# Shaping a minibinder against a HigB family toxin

The target is a type II toxin-antitoxin system HigB family toxin from a Poribacteria bacterium, and the starting design is an 89-residue helical minibinder.

Target sequence: MRIDRENELAKFAERHPNTRASLNHWAQLMREGSFKSIIELREAFGRVAPVKVRPKRFNRDSITLTVFNISGNDARLIAVVHYAKQVVIIDQVLTHDEYDTGNWRK

Starting design: SEEERLAEEFEEFAKELKEAIRKEKGNGRGKEVAKRFYERAKELAERAEKHRDDPEMNAIFLIAKFLVISAEDGEEEGMLEALQKLEEM

The predicted pose of the binder on its target:
Amino acid sequence: MRIDRENELAKFAERHPNTRASLNHWAQLMREGSFKSIIELREAFGRVAPVKVRPKRFNRDSITLTVFNISGNDARLIAVVHYAKQVVIIDQVLTHDEYDTGNWRK
Amino acid sequence: SEEERLAEEFEEFAKELKEAIRKEKGNGRGKEVAKRFYERAKELAERAEKHRDDPEMNAIFLIAKFLVISAEDGEEEGMLEALQKLEEM
């Protein structure tokens, strides 16, 4: 799959060097693979969860994000997956603590 | 504010795109719909990117990027995926 905004991984790894190897591995698997569903993503990446975010402006509207565990529980990689085009759009990478605050989805 | 204006413009854009895809579904004109809406999706993504620290603007950014990717090659599969994403909205 193609990775859009892949430089966000390197930016996070500079701040959190212990995650660099796991992020590089994630990126390699993603580039080399073809995944048609979240089931296939889970087979390759382990813990992968869908999360809905609902912007206040849109009644009943939501966007489904895909969240990957990185380095066990050290980080969360948040993306939008375009299965038909085989593209992953990187939203952001957060530490476990940043993710648990919920500020990224308020 | 720019954020409020952007959100209003995106909501109108999403409605127009849904209607256009539904109208052209199954008649082979998906490429024309993609061409019509591609530049507007790019513009909205670029504007929303400037405000990504706001979760609402970030959501608009991610949806707009998804729609740009859907429209890149004008294939019907991409436009049907765009419609499915917009139907969730």

All structures and binding effects here are computed predictions, not measurements.

The binder lays its third helix across the target's strands. Binder Leu62, Ile63, Phe66 and Ile69 cover a largely nonpolar patch including target Ile63, Val80, His82, Val87 and Ile89, with salt bridges around the edge. Helix 1 meets the target loop bearing Arg57 and Phe58, and helix 4 reaches target Ala84. Each design modifies the parent sequence, the best so far, and is compared with it.

## Design 1: Glu11→Arg/Met89→Glu

With Glu11→Arg/Met89→Glu, predicted affinity stays about where it was. Binder position 11 in helix 1 and the terminal position 89 both give up packing against target Phe58, and the new side chains only graze target Arg57 and Lys52, respectively. The old contacts appear dispensable.

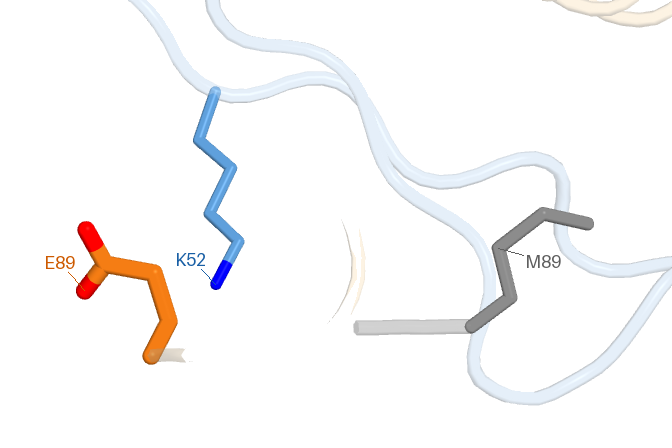
Met89→Glu near target Lys52, with the old binder overlaid on the new pose; close-ups show old side chains gray, new ones orange and target residues blue. Here and below, any dashes link polar atoms that lie close in one sampled model; some don't hold up in repeat predictions, and the text doesn't count them.

## Design 2: Glu8→Asp/Phe10→Val

Swapped into the parent sequence, Glu8→Asp/Phe10→Val leaves predicted binding essentially unaltered. Binder position 8 has no lasting target contact either way, and Val10 still rests on target Phe58, suggesting that an aromatic ring is unnecessary there.

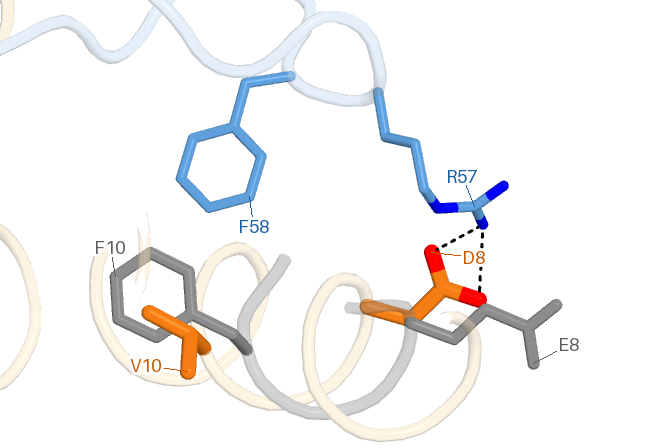
Phe10→Val and Glu8→Asp with target Arg57 and Phe58.

## Design 3: Ile63→Tyr/Phe66→Ser/Ile69→Glu

If Ile63→Tyr/Phe66→Ser/Ile69→Glu is introduced, predicted binding is greatly impaired. No reliable pose emerges, so only the old contacts can be read. These helix 3 residues covered the target's nonpolar patch, which plausibly suits a bulky phenol, a small hydroxyl and a charge poorly.

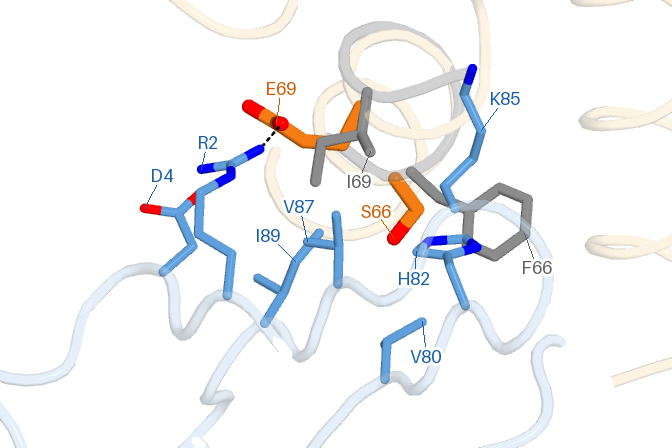
Ile69→Glu and Phe66→Ser with target Val80, His82, Val87 and Ile89.

## Design 4: Phe10→Tyr/Glu56→Arg/Lys65→Glu

With Phe10→Tyr/Glu56→Arg/Lys65→Glu, computed affinity hardly moves. Binder Tyr10 adds a hydrogen bond to target Asp61, while binder Arg56 packs against target Arg57 and Phe58 despite the like charge. Binder Glu65 trades a salt bridge with target Asp4 for one with target Arg5. Gains and repulsions may cancel.

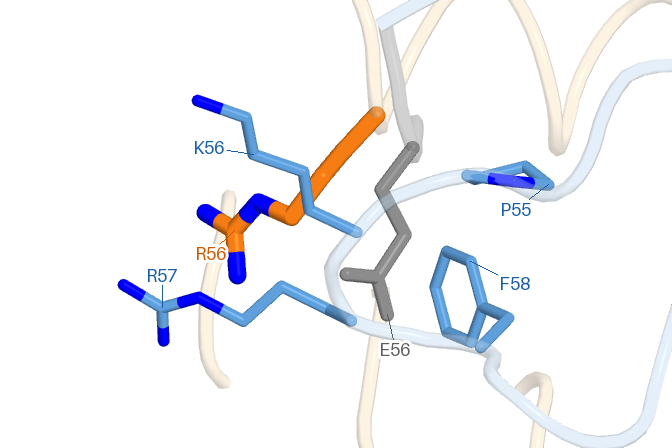
Glu56→Arg with target Pro55, Arg57 and Phe58.

## Design 5: Phe10→Trp/Asp73→Leu

In the parent sequence, Phe10→Trp/Asp73→Leu weakens predicted binding. Binder Trp10 still meets target Phe58. Binder Leu73 touches target Lys85 but cannot keep the aspartate's salt bridge, and binder Glu72 loses its bridge to target Arg2. Lost charge pairing is a plausible cause, though the tryptophan may contribute.

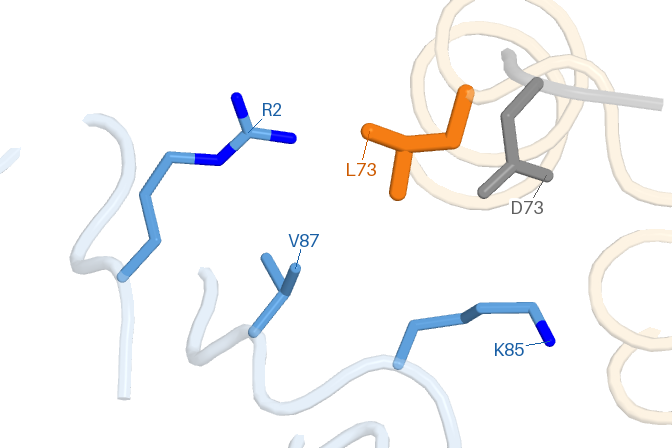
Asp73→Leu with target Arg2, Lys85 and Val87.

## Design 6: Arg52→Ala/Glu56→Gln/Glu75→Ala

Introducing Arg52→Ala/Glu56→Gln/Glu75→Ala impairs predicted binding. From a binder loop, Arg52 held target Asp91 by a salt bridge and a backbone hydrogen bond; alanine offers neither. Binder Gln56 keeps target Arg57 but releases target Pro55, and binder Glu75 had little contact to lose. The missing arginine is a likely contributor.

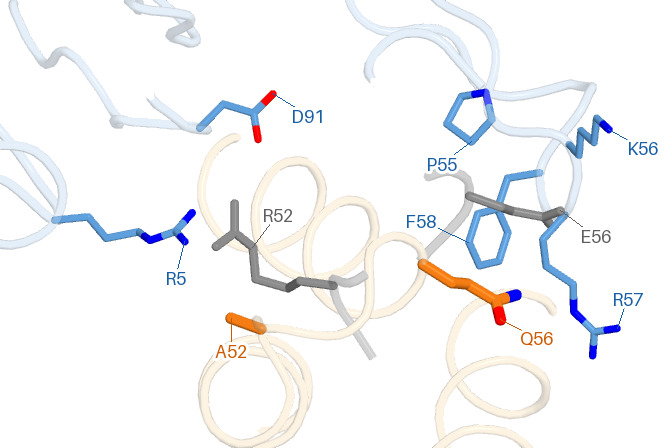
Glu56→Gln and Arg52→Ala with target Arg5, Pro55, Arg57 and Asp91.

## Design 7: Glu11→Asp/Arg52→Glu/Met89→Tyr

With Glu11→Asp/Arg52→Glu/Met89→Tyr, predicted affinity falls. The pose shifts, and binder Tyr89 lands on target Tyr83. Binder Asp11 pairs with target Arg57, while binder Glu52 leaves target Asp91 to pair with target Arg5 and Lys11, close to target Glu8. The new salt bridges apparently fail to compensate for the arrangement lost.

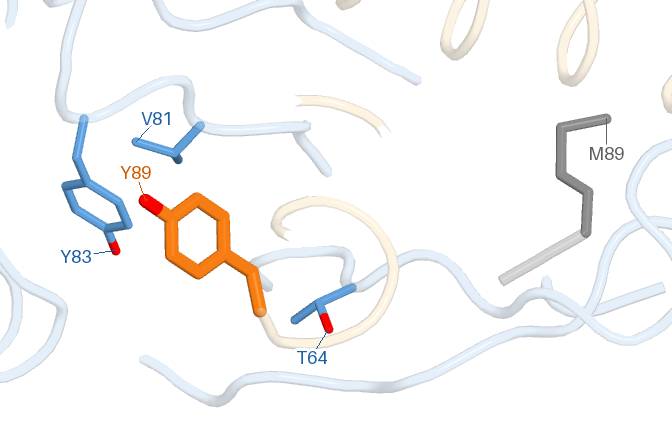
Met89→Tyr with target Thr64, Val81 and Tyr83, the old binder overlaid on the new pose.

## Design 8: Ile63→Val/Gly78→Ala

Swapped into the parent sequence, Ile63→Val/Gly78→Ala greatly boosts predicted binding. The smaller binder Val63 keeps its contact with target Ile63. In helix 4, binder Ala78 packs against target Lys85, which glycine only brushed. Alanine also favors helices and may steady this one, although the substitutions cannot be credited separately.

This becomes the parent sequence. In it, binder Glu81 hydrogen-bonds to the backbone of target Tyr83 and Ala84, and binder Glu88 to target Thr64.

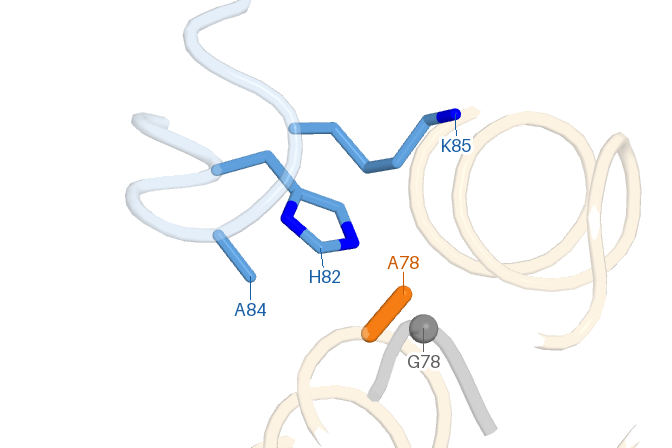
Gly78→Ala with target His82, Ala84 and Lys85.

## Design 9: Ile60→Leu/Ile69→Thr

With Ile60→Leu/Ile69→Thr, computed affinity falls sharply. Both substitutions lie in helix 3: binder Leu60 no longer holds target Phe58, and the smaller, more polar binder Thr69 loses target Ile89. Binder Glu81 also loses contacts. Side-chain shape seems to matter on these nonpolar surfaces.

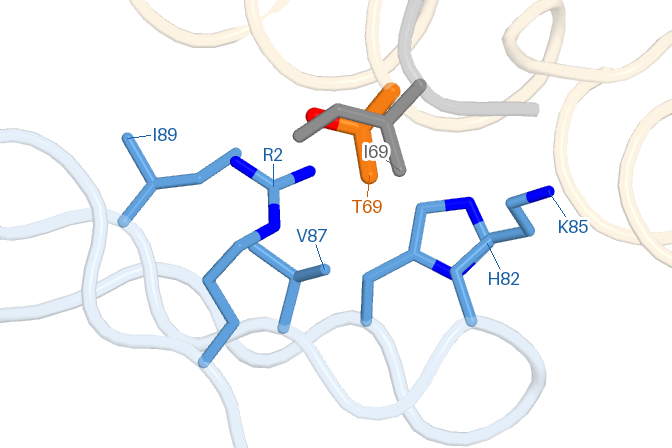
Ile69→Thr with target His82, Lys85, Val87 and Ile89.

## Design 10: Asp54→Gln/Glu72→Arg/Glu81→Ile

If Asp54→Gln/Glu72→Arg/Glu81→Ile is introduced, the prediction is a large loss of binding. Binder Gln54 forfeits a salt bridge with target Arg57, and binder Arg72 brings positive charge near target Arg2. Binder Ile81 cannot accept the glutamate's hydrogen bonds and loses steady contact. Each removes an acid from a place that seems suited to one.

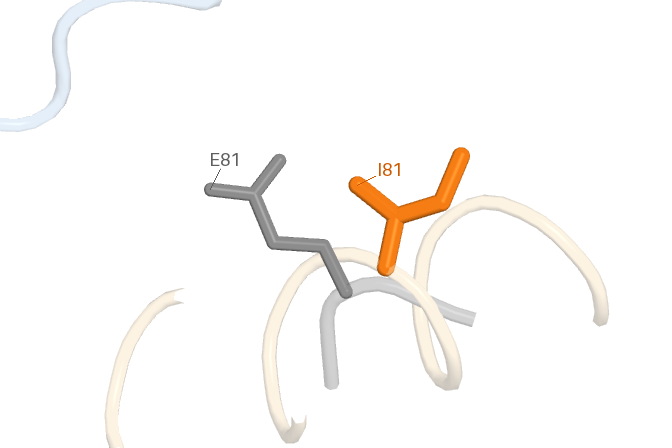
Glu81→Ile, the old binder overlaid on the new pose, with no target residue close enough to draw.

## Design 11: Ile60→Phe/Phe61→Ser/Lys65→Glu

In the parent sequence, Ile60→Phe/Phe61→Ser/Lys65→Glu reduces predicted binding. Binder Phe60 spreads over target Pro55, Arg57 and Phe58, but binder Ser61 largely abandons the packing against target Arg5. Binder Glu65 again pairs with that arginine beside target Asp4, while binder Arg52 loses its bridge to target Asp91. Design 4 tolerated Glu65, so the other substitutions may matter more.

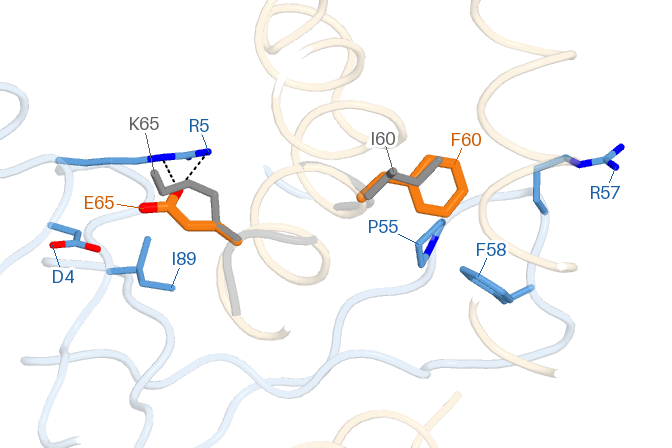
Lys65→Glu and Ile60→Phe with target Asp4, Arg5, Arg57 and Phe58.

## Design 12: Phe66→Tyr/Glu72→Ala/Glu88→Gln

With Phe66→Tyr/Glu72→Ala/Glu88→Gln, predicted affinity drops steeply. Binder Tyr66 retains target Val80 and His82, and binder Glu72 had only marginal contacts. Binder Gln88 loses the hydrogen bonds to target Thr64, while binder Asp73 and Ala78 lose interactions with target Lys85. A loosened helix 4, or a hydroxyl on the nonpolar patch, could be responsible.

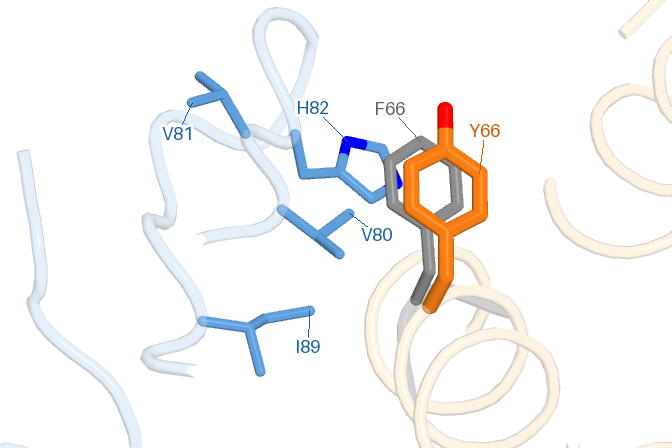
Phe66→Tyr with target Val80, His82 and Ile89.

## Design 13: Arg52→Tyr/Asp73→Glu/Glu81→Pro

Introducing Arg52→Tyr/Asp73→Glu/Glu81→Pro severely impairs predicted binding. The pose shifts. Binder Tyr52 hydrogen-bonds to target Asp91 without the salt bridge, and binder Glu73 loses target Lys85 despite keeping its charge. Binder Pro81 makes no lasting contact and, lacking a backbone NH, may distort helix 4.

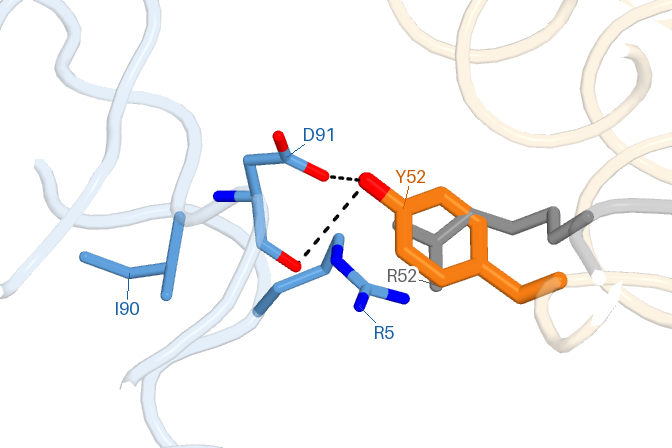
Arg52→Tyr with target Arg5, Ile90 and Asp91.

## Design 14: Ile69→Leu/Glu88→Lys

Swapped into the parent sequence, Ile69→Leu/Glu88→Lys weakens predicted binding considerably. Binder Leu69 stays on the nonpolar patch but loses target Lys85. Binder Lys88 gives up the hydrogen bonds to target Thr64, and binder Ala78 and Glu81 also lose contacts. As in design 12, helix 4 seems to loosen.

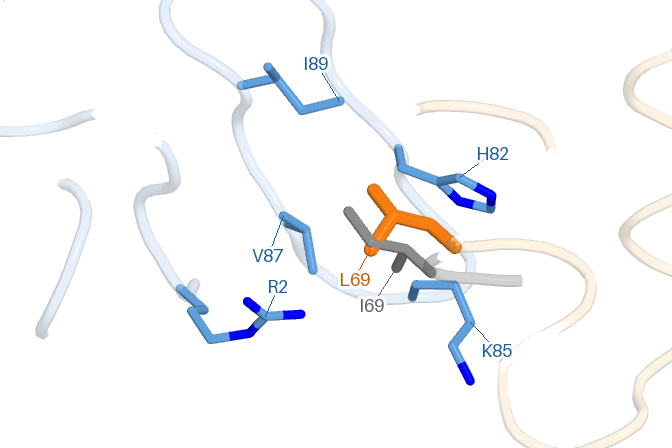
Ile69→Leu with target His82, Lys85, Val87 and Ile89.

## Design 15: Glu4→Arg/Lys65→Arg/Ala71→Met

With Glu4→Arg/Lys65→Arg/Ala71→Met, predicted affinity rises. Binder Arg65 keeps the salt bridge to target Asp4 and packs against target Asp4 and Arg5 in place of Ile89. Its broad guanidinium group may fit this charged edge better. Binder Arg4 only skims target Arg57 and binder Met71 has no steady contact, but either could help indirectly. This becomes the parent sequence.

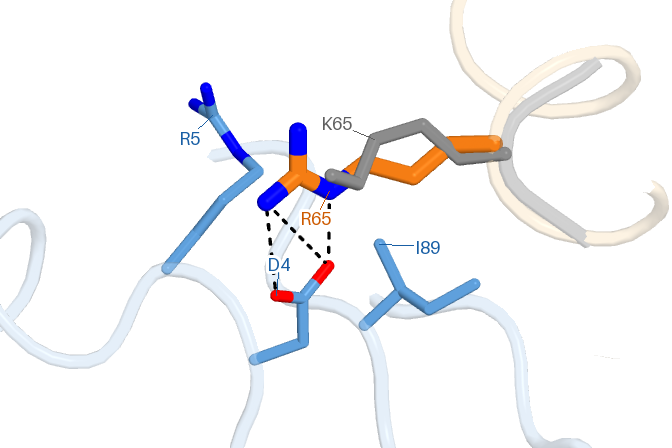
Lys65→Arg with target Asp4, Arg5 and Ile89.

## Design 16: Glu11→Asp/Glu49→Leu/Leu62→Tyr

If Glu11→Asp/Glu49→Leu/Leu62→Tyr is introduced, predicted binding suffers heavily. The complex cannot be modeled with confidence. Binder Glu11 and Glu49 were peripheral, whereas binder Leu62 sat against target Val80 and Asp91. Tyrosine may be too large there, though nothing isolates its effect.

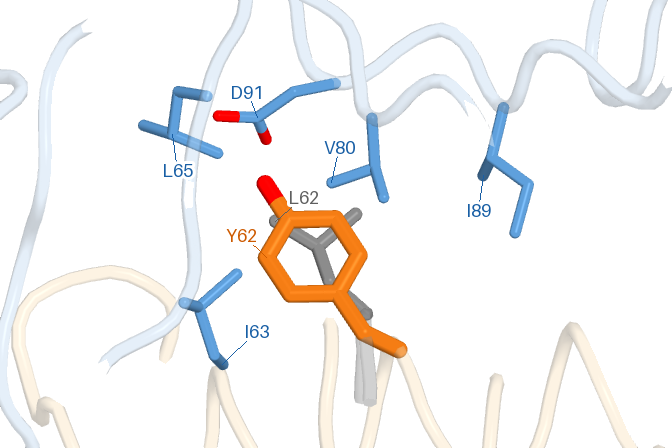
Leu62→Tyr with target Ile63, Val80, Ile89 and Asp91.

## Design 17: Ala7→Leu/Glu11→Asp

In the parent sequence, Ala7→Leu/Glu11→Asp greatly lowers predicted binding. Binder Leu7 keeps target Arg57 and adds Phe58, while binder Asp11 loses a faint contact with that arginine. These small changes in helix 1 do not explain so large a drop.

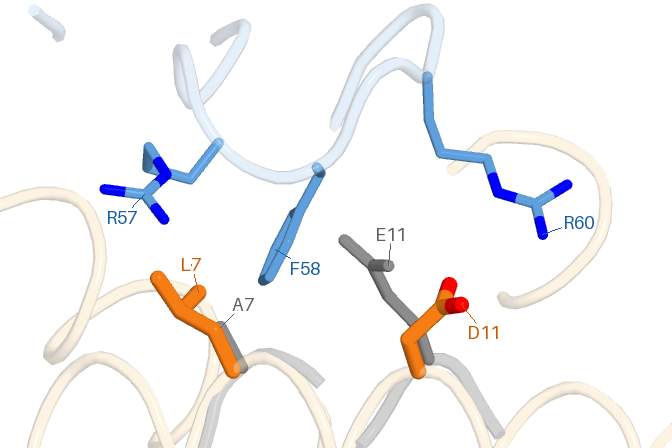
Ala7→Leu and Glu11→Asp with target Arg57, Phe58 and Arg60.

## The final design

Design 15 is the best overall, carrying Glu4→Arg/Ile63→Val/Lys65→Arg/Ala71→Met/Gly78→Ala. It is predicted to bind far better than the starting design, with a confidently modeled interface.

Final sequence: SEERRLAEEFEEFAKELKEAIRKEKGNGRGKEVAKRFYERAKELAERAEKHRDDPEMNAIFLVARFLVISMEDGEEEAMLEALQKLEEM

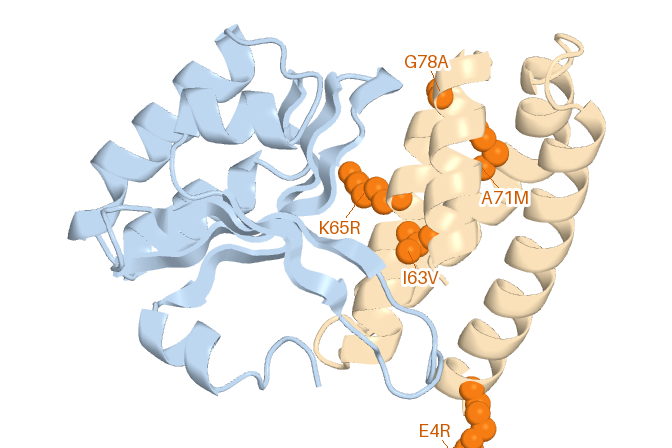
The final complex, with the target pale blue, the binder pale orange and side chains that differ from the start as orange spheres.

## What this target wants from a binder

The predictions favor a closely fitted nonpolar face on helix 3: binder Leu62, Val63, Phe66 and Ile69 over the target's strands, Ile60 on target Phe58, and Phe61 on target Arg5. Around it, they favor binder Arg52 and Arg65 opposite target Asp91 and Asp4, and binder Glu56, Glu72 and Asp73 opposite target Arg57, Arg2 and Lys85. On helix 4, they favor a small Ala78 against target Lys85, with binder Glu81 and Glu88 accepting hydrogen bonds from the target backbone.

They disfavor polar or bulkier residues on the central face, even subtle replacements of binder Ile69, and loss of Arg52, Asp73 or the helix 4 glutamates. Every design with binder Asp11 also fares worse, for unclear reasons, while binder position 10 tolerates valine or tyrosine. Because the substitutions come in groups, these preferences are inferences about individual positions.